# Substitutions in a minibinder against a Bacteroidota acyltransferase

Our target is an acyltransferase from Bacteroidota: MLKLCKKKFQSFADTAEIRPGVYVVGCSKISIGNRVAIRPGSMIHGMSDNLTTSIIIEDDVLLGSGVHMYVSNHCYDNPDIPIYDQGHYPSEPIIIRKGAWLGANVIVLPGVEIGANTVVAAGAVVTKSLPAKVVAGGVPAKIIKTIQNFQAENKG

We start from this minibinder: MSLEELLEKYRREGPEKMTREEIELLIEYLEYYIEHPRQEIRFQPDPETGEDALQVRYFTEEELEELIRMGGKEFAREVIEELKEVLNR

Folding the sequences together gives this model.
Amino acid sequence: MLKLCKKKFQSFADTAEIRPGVYVVGCSKISIGNRVAIRPGSMIHGMSDNLTTSIIIEDDVLLGSGVHMYVSNHCYDNPDIPIYDQGHYPSEPIIIRKGAWLGANVIVLPGVEIGANTVVAAGAVVTKSLPAKVVAGGVPAKIIKTIQNFQAENKG
Amino acid sequence: MSLEELLEKYRREGPEKMTREEIELLIEYLEYYIEHPRQEIRFQPDPETGEDALQVRYFTEEELEELIRMGGKEFAREVIEELKEVLNR
Repeated sequence: MLKLCKKKFQSFADTAEIRPGVYVVGCSKISIGNRVAIRPGSMIHGMSDNLTTSIIIEDDVLLGSGVHMYVSNHCYDNPDIPIYDQGHYPSEPIIIRKGAWLGANVIVLPGVEIGANTVVAAGAVVTKSLPAKVVAGGVPAKIIKTIQNFQAENKG
Repeated sequence: MSLEELLEKYRREGPEKMTREEIELLIEYLEYYIEHPRQEIRFQPDPETGEDALQVRYFTEEELEELIRMGGKEFAREVIEELKEVLNR
């Protein structure tokens, strides 16, 4: 398993894995960090004509089952032509920073960065980047709260 | 191409009729089978984009029975050894 993934992915860490039931497109533009597992039902769609690296999943990212990532959208600016015939906008990269947790069935759209140690609740659709150390959820995902374990050491 | 399709080509036509890419892929699939005897890895073009796609799935019981009847891991090791010799010609 690891030998093929190391050949085909842009980077595939020694402790990364892909579980049965996963579909990944554009492997040569995708980097997967240590201790990351891509779980059943997930679709990682990193095909791009304009990016050298389309998707980065950093170390210690915890992914639920059924997570979807897409770096491209169809164009829809012309109301007089079927969307099918309008092509795609340029791809925008997705970055999931170290230690983030994406719940089951989270969808991540083009250009989104999810900050370190951020939690995305199950079923969320992340349309805009999220800062580090927050909890977010919903459709579209909104910040629910900041994860607190830092004291207000300098409030005074 | 799947493991079944590559093995069928290997058996029907022989390694001399396979491309270098097909030989390398069959080796990779068989090495994966040796490490994960119940799982198949597939690496083939996505039909919509033409970009290579990777899938992992469980073999069916029928597929597992066929692989075992062929000789299982020992058969896989023998085929890998032969294919590596062909690549080195």

Every structure and outcome here is computed, coming from prediction and scoring of the interface, and none is confirmed by experiment.

## E31M + F43K

We begin with binder E31, which forms a salt bridge from helix 2 to target K3, and binder F43, which rests against target K8 from strand 1. E31M + F43K is predicted to destabilize the complex greatly. The variant cannot be placed reliably, so we have no new contacts to inspect. Removing an acid near one lysine and adding positive charge near another may both be costly.

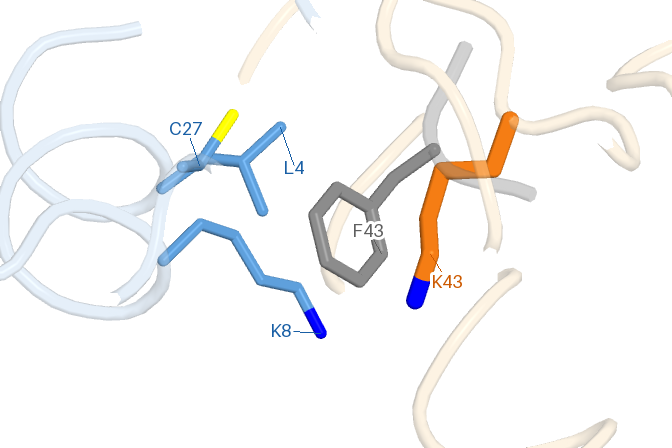
F43K beside target L4, K8 and C27, with the old side chain in gray, the new one in orange and target residues in blue. The close-ups each come from a single predicted structure, whose polar contacts are dashed; a bond that most other predictions lack is treated as absent in the text.

## Y58F

Next, Y58F removes the hydroxyl from a strand 2 ring that lies against target P20. This is predicted to be neutral, and the starting design remains our incumbent, the best so far. Phenylalanine keeps the proline contact, suggesting that the hydroxyl adds little.

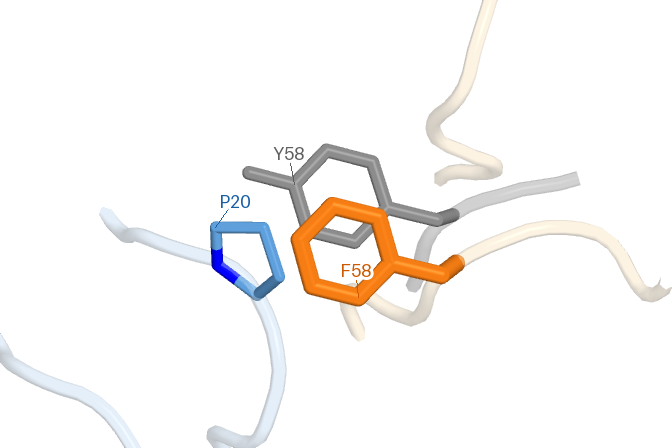
Y58F beside target P20.

## F43Y + L54T

F43Y adds a hydroxyl to the ring at target K8. L54T replaces a strand 2 leucine that touches target I18 and shares a backbone hydrogen bond with target V24. The pair is far inferior by the score, and no dependable arrangement emerges. Threonine may be too short and polar here, but we cannot separate the two substitutions.

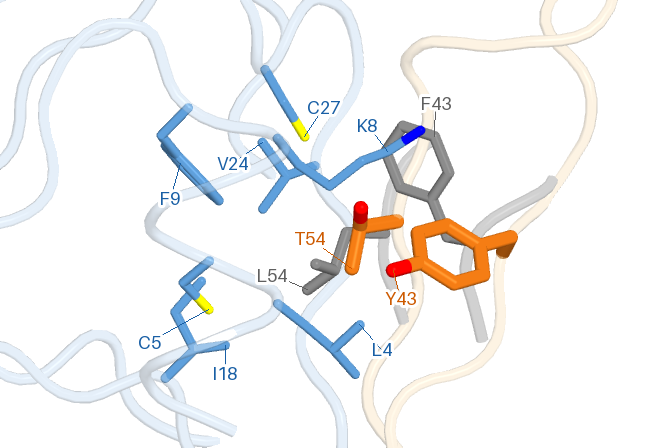
L54T and F43Y among target residues including K8, F9, I18 and V24.

## Q55K + Y58L

Now consider Q55K + Y58L, both on strand 2, where the glutamine meets target Y23 and the tyrosine meets target P20. The variant is predicted to be strongly deleterious. Its position on the target is uncertain, leaving the added charge and the lost ring both as possible causes.

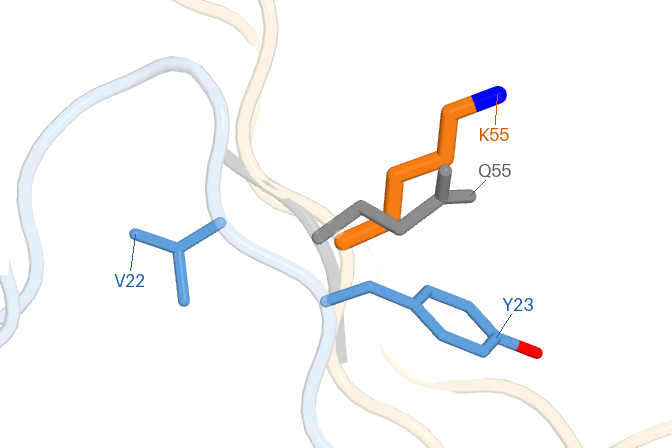
Q55K near target V22 and Y23.

## A53M + L54S

A53M enlarges an alanine lying against target Y23 and V25, while L54S shrinks the leucine at target I18. Together they are predicted to destabilize the complex severely, and the binder finds no convincing placement. Crowding at one position or lost hydrophobic contact at the other could be responsible.

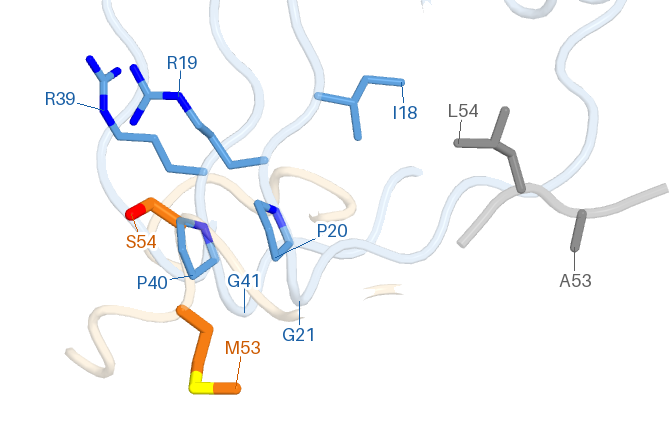
L54S and A53M, with the variant laid onto the incumbent's pose and target residues including I18, R19, P20 and G21.

## E28D + M70S

E28D shortens a helix 2 glutamate that touches target K3, L4 and K7 and forms a salt bridge with that K7. M70S changes a helix 3 residue with no consistent target contact. This variant is predicted to be beneficial and becomes the incumbent.

The aspartate now pairs with both lysines while still touching target L4, and binder V56 gains contact with target M1. A better-placed negative charge is a plausible reason, although M70S may also contribute.

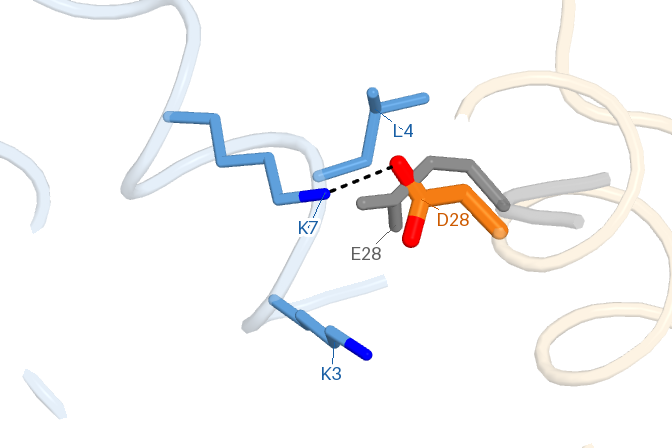
E28D beside target K3, L4 and K7.

## Y29H + E51H

In our new incumbent, binder Y29 leans on target L4 from helix 2. Binder E51, on strand 2, touches target M47 and sits near the like charge of target D49. With histidine at both positions, the variant is inferior by the score.

Binder H29 only grazes the leucine, and H51 keeps the methionine contact, which binder T49 loses. Thinner cover over target L4 might outweigh new contacts made by binder F43 and L54, but neither substitution is isolated here.

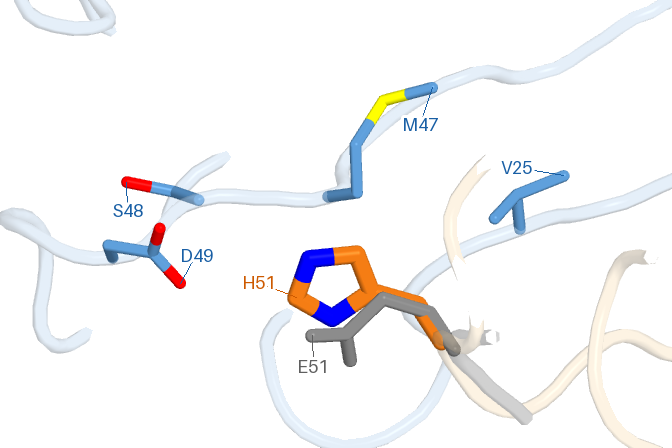
E51H near target V25, M47, S48 and D49.

## I41E + L54V

I41E puts an acid on strand 1, where isoleucine contacts target M1 and L4, and L54V shortens the side chain at target I18. The combination is predicted to be highly deleterious.

The glutamate merely brushes target L4 and C5. The valine keeps the backbone bond but meets target F9, V24 and C27 in place of I18. Binder L25 and F43 also gain contacts, so extra contacts are no guarantee of improvement. A charge in hydrophobic surroundings may be part of the cost.

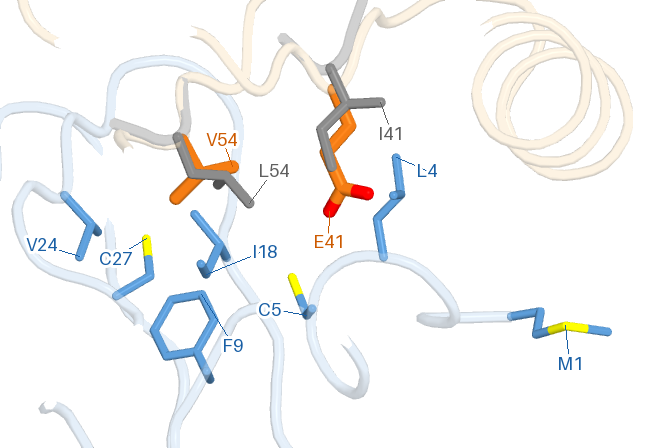
L54V and I41E among target M1, L4, C5, F9, I18, V24 and C27.

## L54M + R57Y

L54M offers target I18 a more flexible hydrophobic partner, and R57Y replaces a strand 2 arginine that hardly reaches target P20 and G21. By the score, this variant is far inferior. It yields no trustworthy complex to examine. Leucine's particular shape may matter, though the new tyrosine could also be at fault.

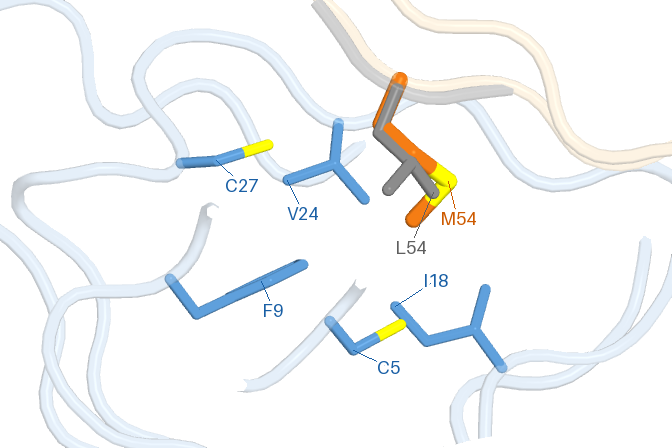
L54M near target C5, F9, I18, V24 and C27.

## E51L

E51L, on its own, removes the acid that touches target M47 and lies close to target D49. The substitution is predicted to be neutral, and the incumbent stays. Leucine preserves the methionine contact, so simply relieving the charge repulsion appears to gain little.

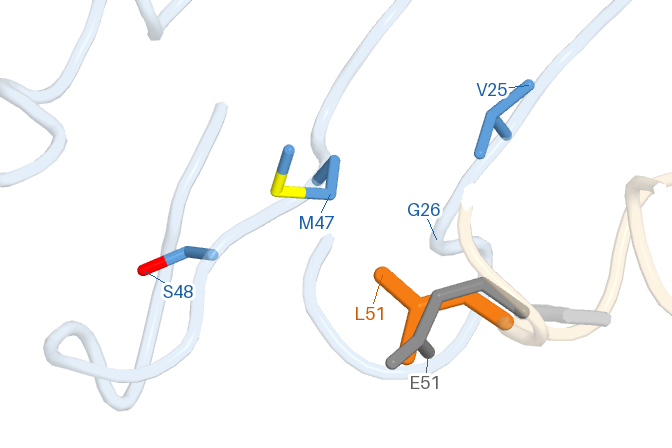
E51L near target V25, G26, M47 and S48.

## Y29R + E31F

Back on helix 2, Y29R replaces the ring against target L4, and E31F replaces the acid paired with target K3. These substitutions are predicted to destabilize the complex sharply, with no reliable binding geometry. Adding a base while removing an acid probably suits this lysine-rich target helix poorly.

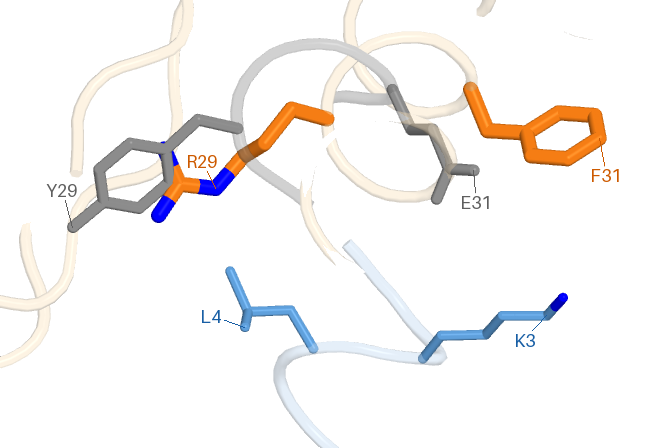
Y29R and E31F beside target K3 and L4.

## F43Y + P47I

Here F43Y, at target K8, comes with P47I, which replaces a loop proline in faint contact with target Y23. The variant is about level with the incumbent by the score and is not kept.

Tyrosine maintains the lysine contact, isoleucine finds no lasting partner, and binder V56 loses target M1. Since tyrosine seems tolerated, L54T becomes the likelier cause of the earlier F43Y + L54T result.

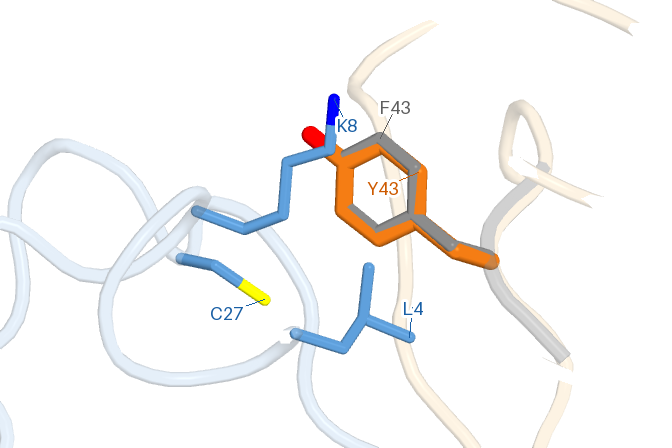
F43Y beside target L4, K8 and C27.

## L25A + Q55W

L25A trims a helix 2 leucine that just reaches target L4, and Q55W puts a large ring where glutamine meets target Y23. The pair is predicted to be strongly deleterious.

Alanine makes no stable contact, while tryptophan still lies against the tyrosine. Binder F43 and L54 pick up target L4 and F9, respectively, and binder V56 loses target M1. The binder may be shifting, but these contacts do not explain so large a loss.

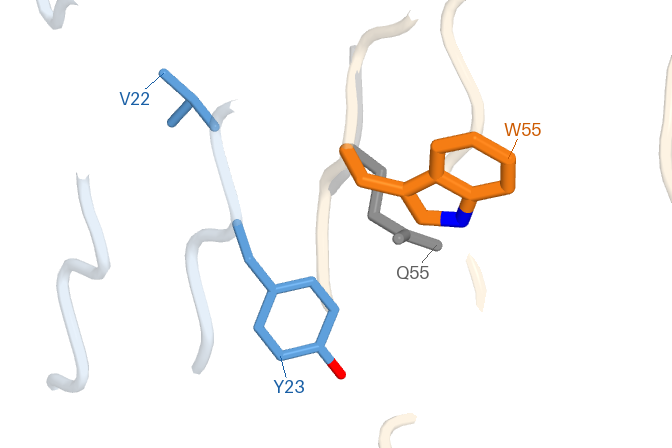
Q55W near target V22 and Y23.

## D52I + Q55L

D52I + Q55L makes two strand 2 positions hydrophobic. The aspartate shares a backbone hydrogen bond with target G26, and the glutamine touches target Y23. The result is far inferior by the score.

Both interactions survive, and binder F43 and L54 even gain hydrophobic contacts, so the contacts give no clear explanation. One or both positions may prefer the original polar side chain.

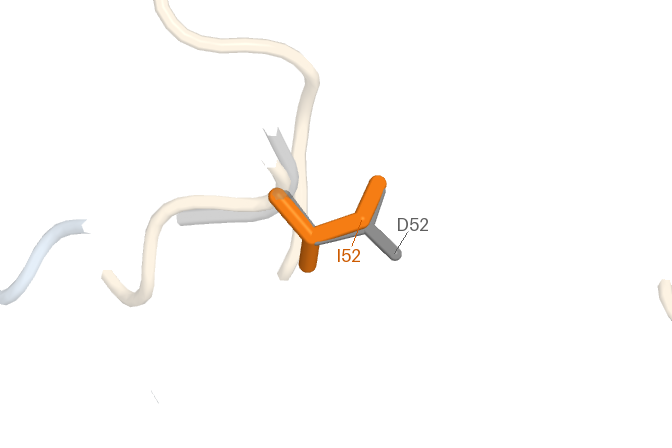
D52I, with no target residue close enough to be drawn.

## Q39E + F43Y

On strand 1, Q39E turns the amide against target P20 into an acid, and F43Y again alters the ring at target K8. This pair is predicted to stabilize the complex, and we carry both substitutions forward.

Each residue keeps its partner, so contacts alone do not account for the gain. Added negative charge may complement the target's basic surface. The neutral F43Y + P47I result hints at a role for Q39E, without isolating it.

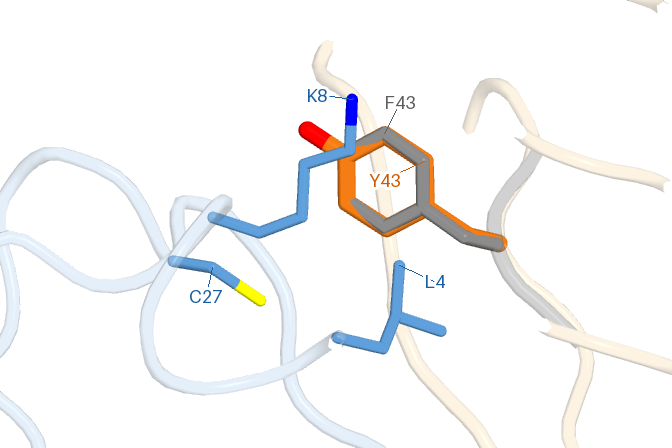
F43Y with target L4, K8 and C27.

## E31R + A53L

E31R reverses the charge paired with target K3, and A53L enlarges the alanine against target Y23 and V25. The variant is predicted to be deleterious, so the incumbent stands.

Arginine now places like charge beside the lysine, and leucine retains only target Y23. Binder D46 loses its hydrogen bond and packing with that tyrosine, and binder L54 loses target I18, although binder D52 gains contact with target G26 and C27. Repulsion and crowding are both reasonable explanations.

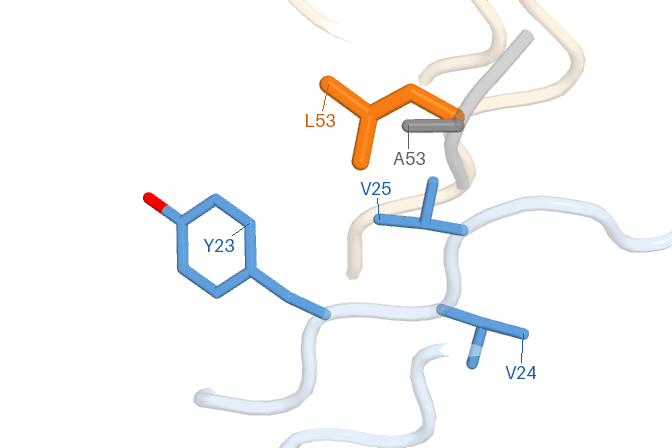
A53L beside target Y23, V24 and V25.

## E51H

Now take E51H alone, replacing the glutamate that rests against target M47. The variant is superior by the score and becomes the incumbent.

Histidine keeps that contact and adds a hydrogen bond to target D49. Binder Y43 now reaches target C27, while binder D52 settles against target G26 and hydrogen bonds to the backbone of target C27. Because leucine was neutral here, the new polar interaction probably matters more than removing the charge. The result also points to Y29H as the liability in Y29H + E51H, though the background has since changed.

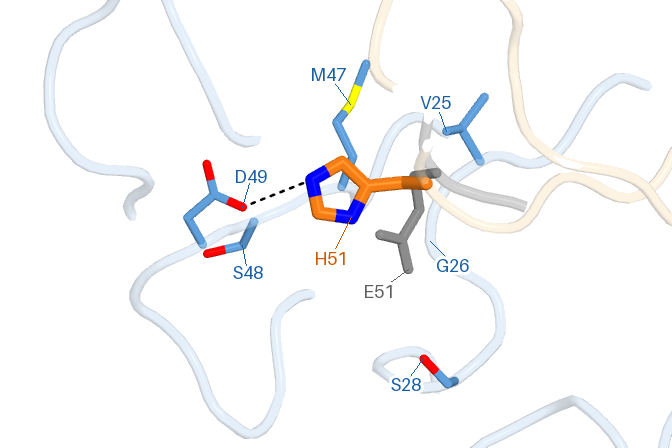
E51H among target V25, G26, S28, M47, S48 and D49.

## E28D + Q39E + F43Y + E51H + M70S

Our best design carries these five substitutions and is far superior to the start by the score, with a confidently predicted interface.

Its sequence is: MSLEELLEKYRREGPEKMTREEIELLIDYLEYYIEHPREEIRYQPDPETGHDALQVRYFTEEELEELIRSGGKEFAREVIEELKEVLNR

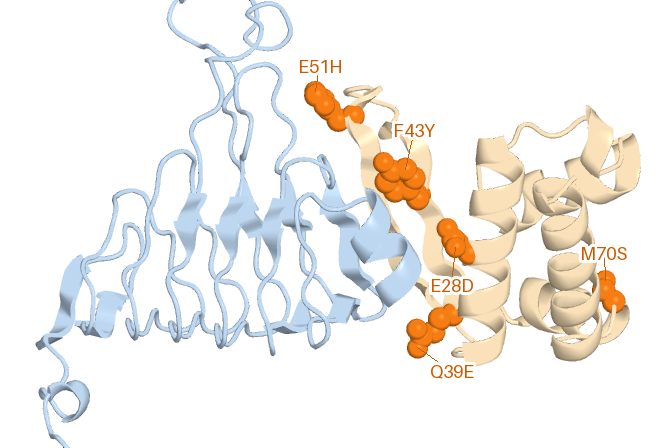
The final complex, with the target in pale blue, the binder in pale orange and the side chains that differ from the start as orange spheres.

So what does this target want? The predictions favor a binder strand whose backbone pairs with the target's: binder D52 with target G26, L54 with target V24, and V56 with target G21 and V22. Along that strand, they favor a hydrogen-bonding histidine at 51, aspartate at 52, a small alanine at 53, leucine at 54 and glutamine at 55. Either tyrosine or phenylalanine serves at 58 against target P20. On the binder's first strand, E39 meets the same proline and D46 hydrogen bonds to target Y23.

Facing the target's helix, the predictions favor acids at binder 28 and 31, which end up paired with target K7 and K3, respectively. They also favor hydrophobic cover for target M1 and L4, supplied by binder Y29, Y32 and I41, and an aromatic ring at binder 43 against target K8.

They disfavor positive charge facing those lysines, an acid at binder 41, bulk at 53, and every replacement tried at 54 and 55. These warnings all come from paired substitutions, so they are most persuasive where different pairs agree, as they do at binder 31, 54 and 55.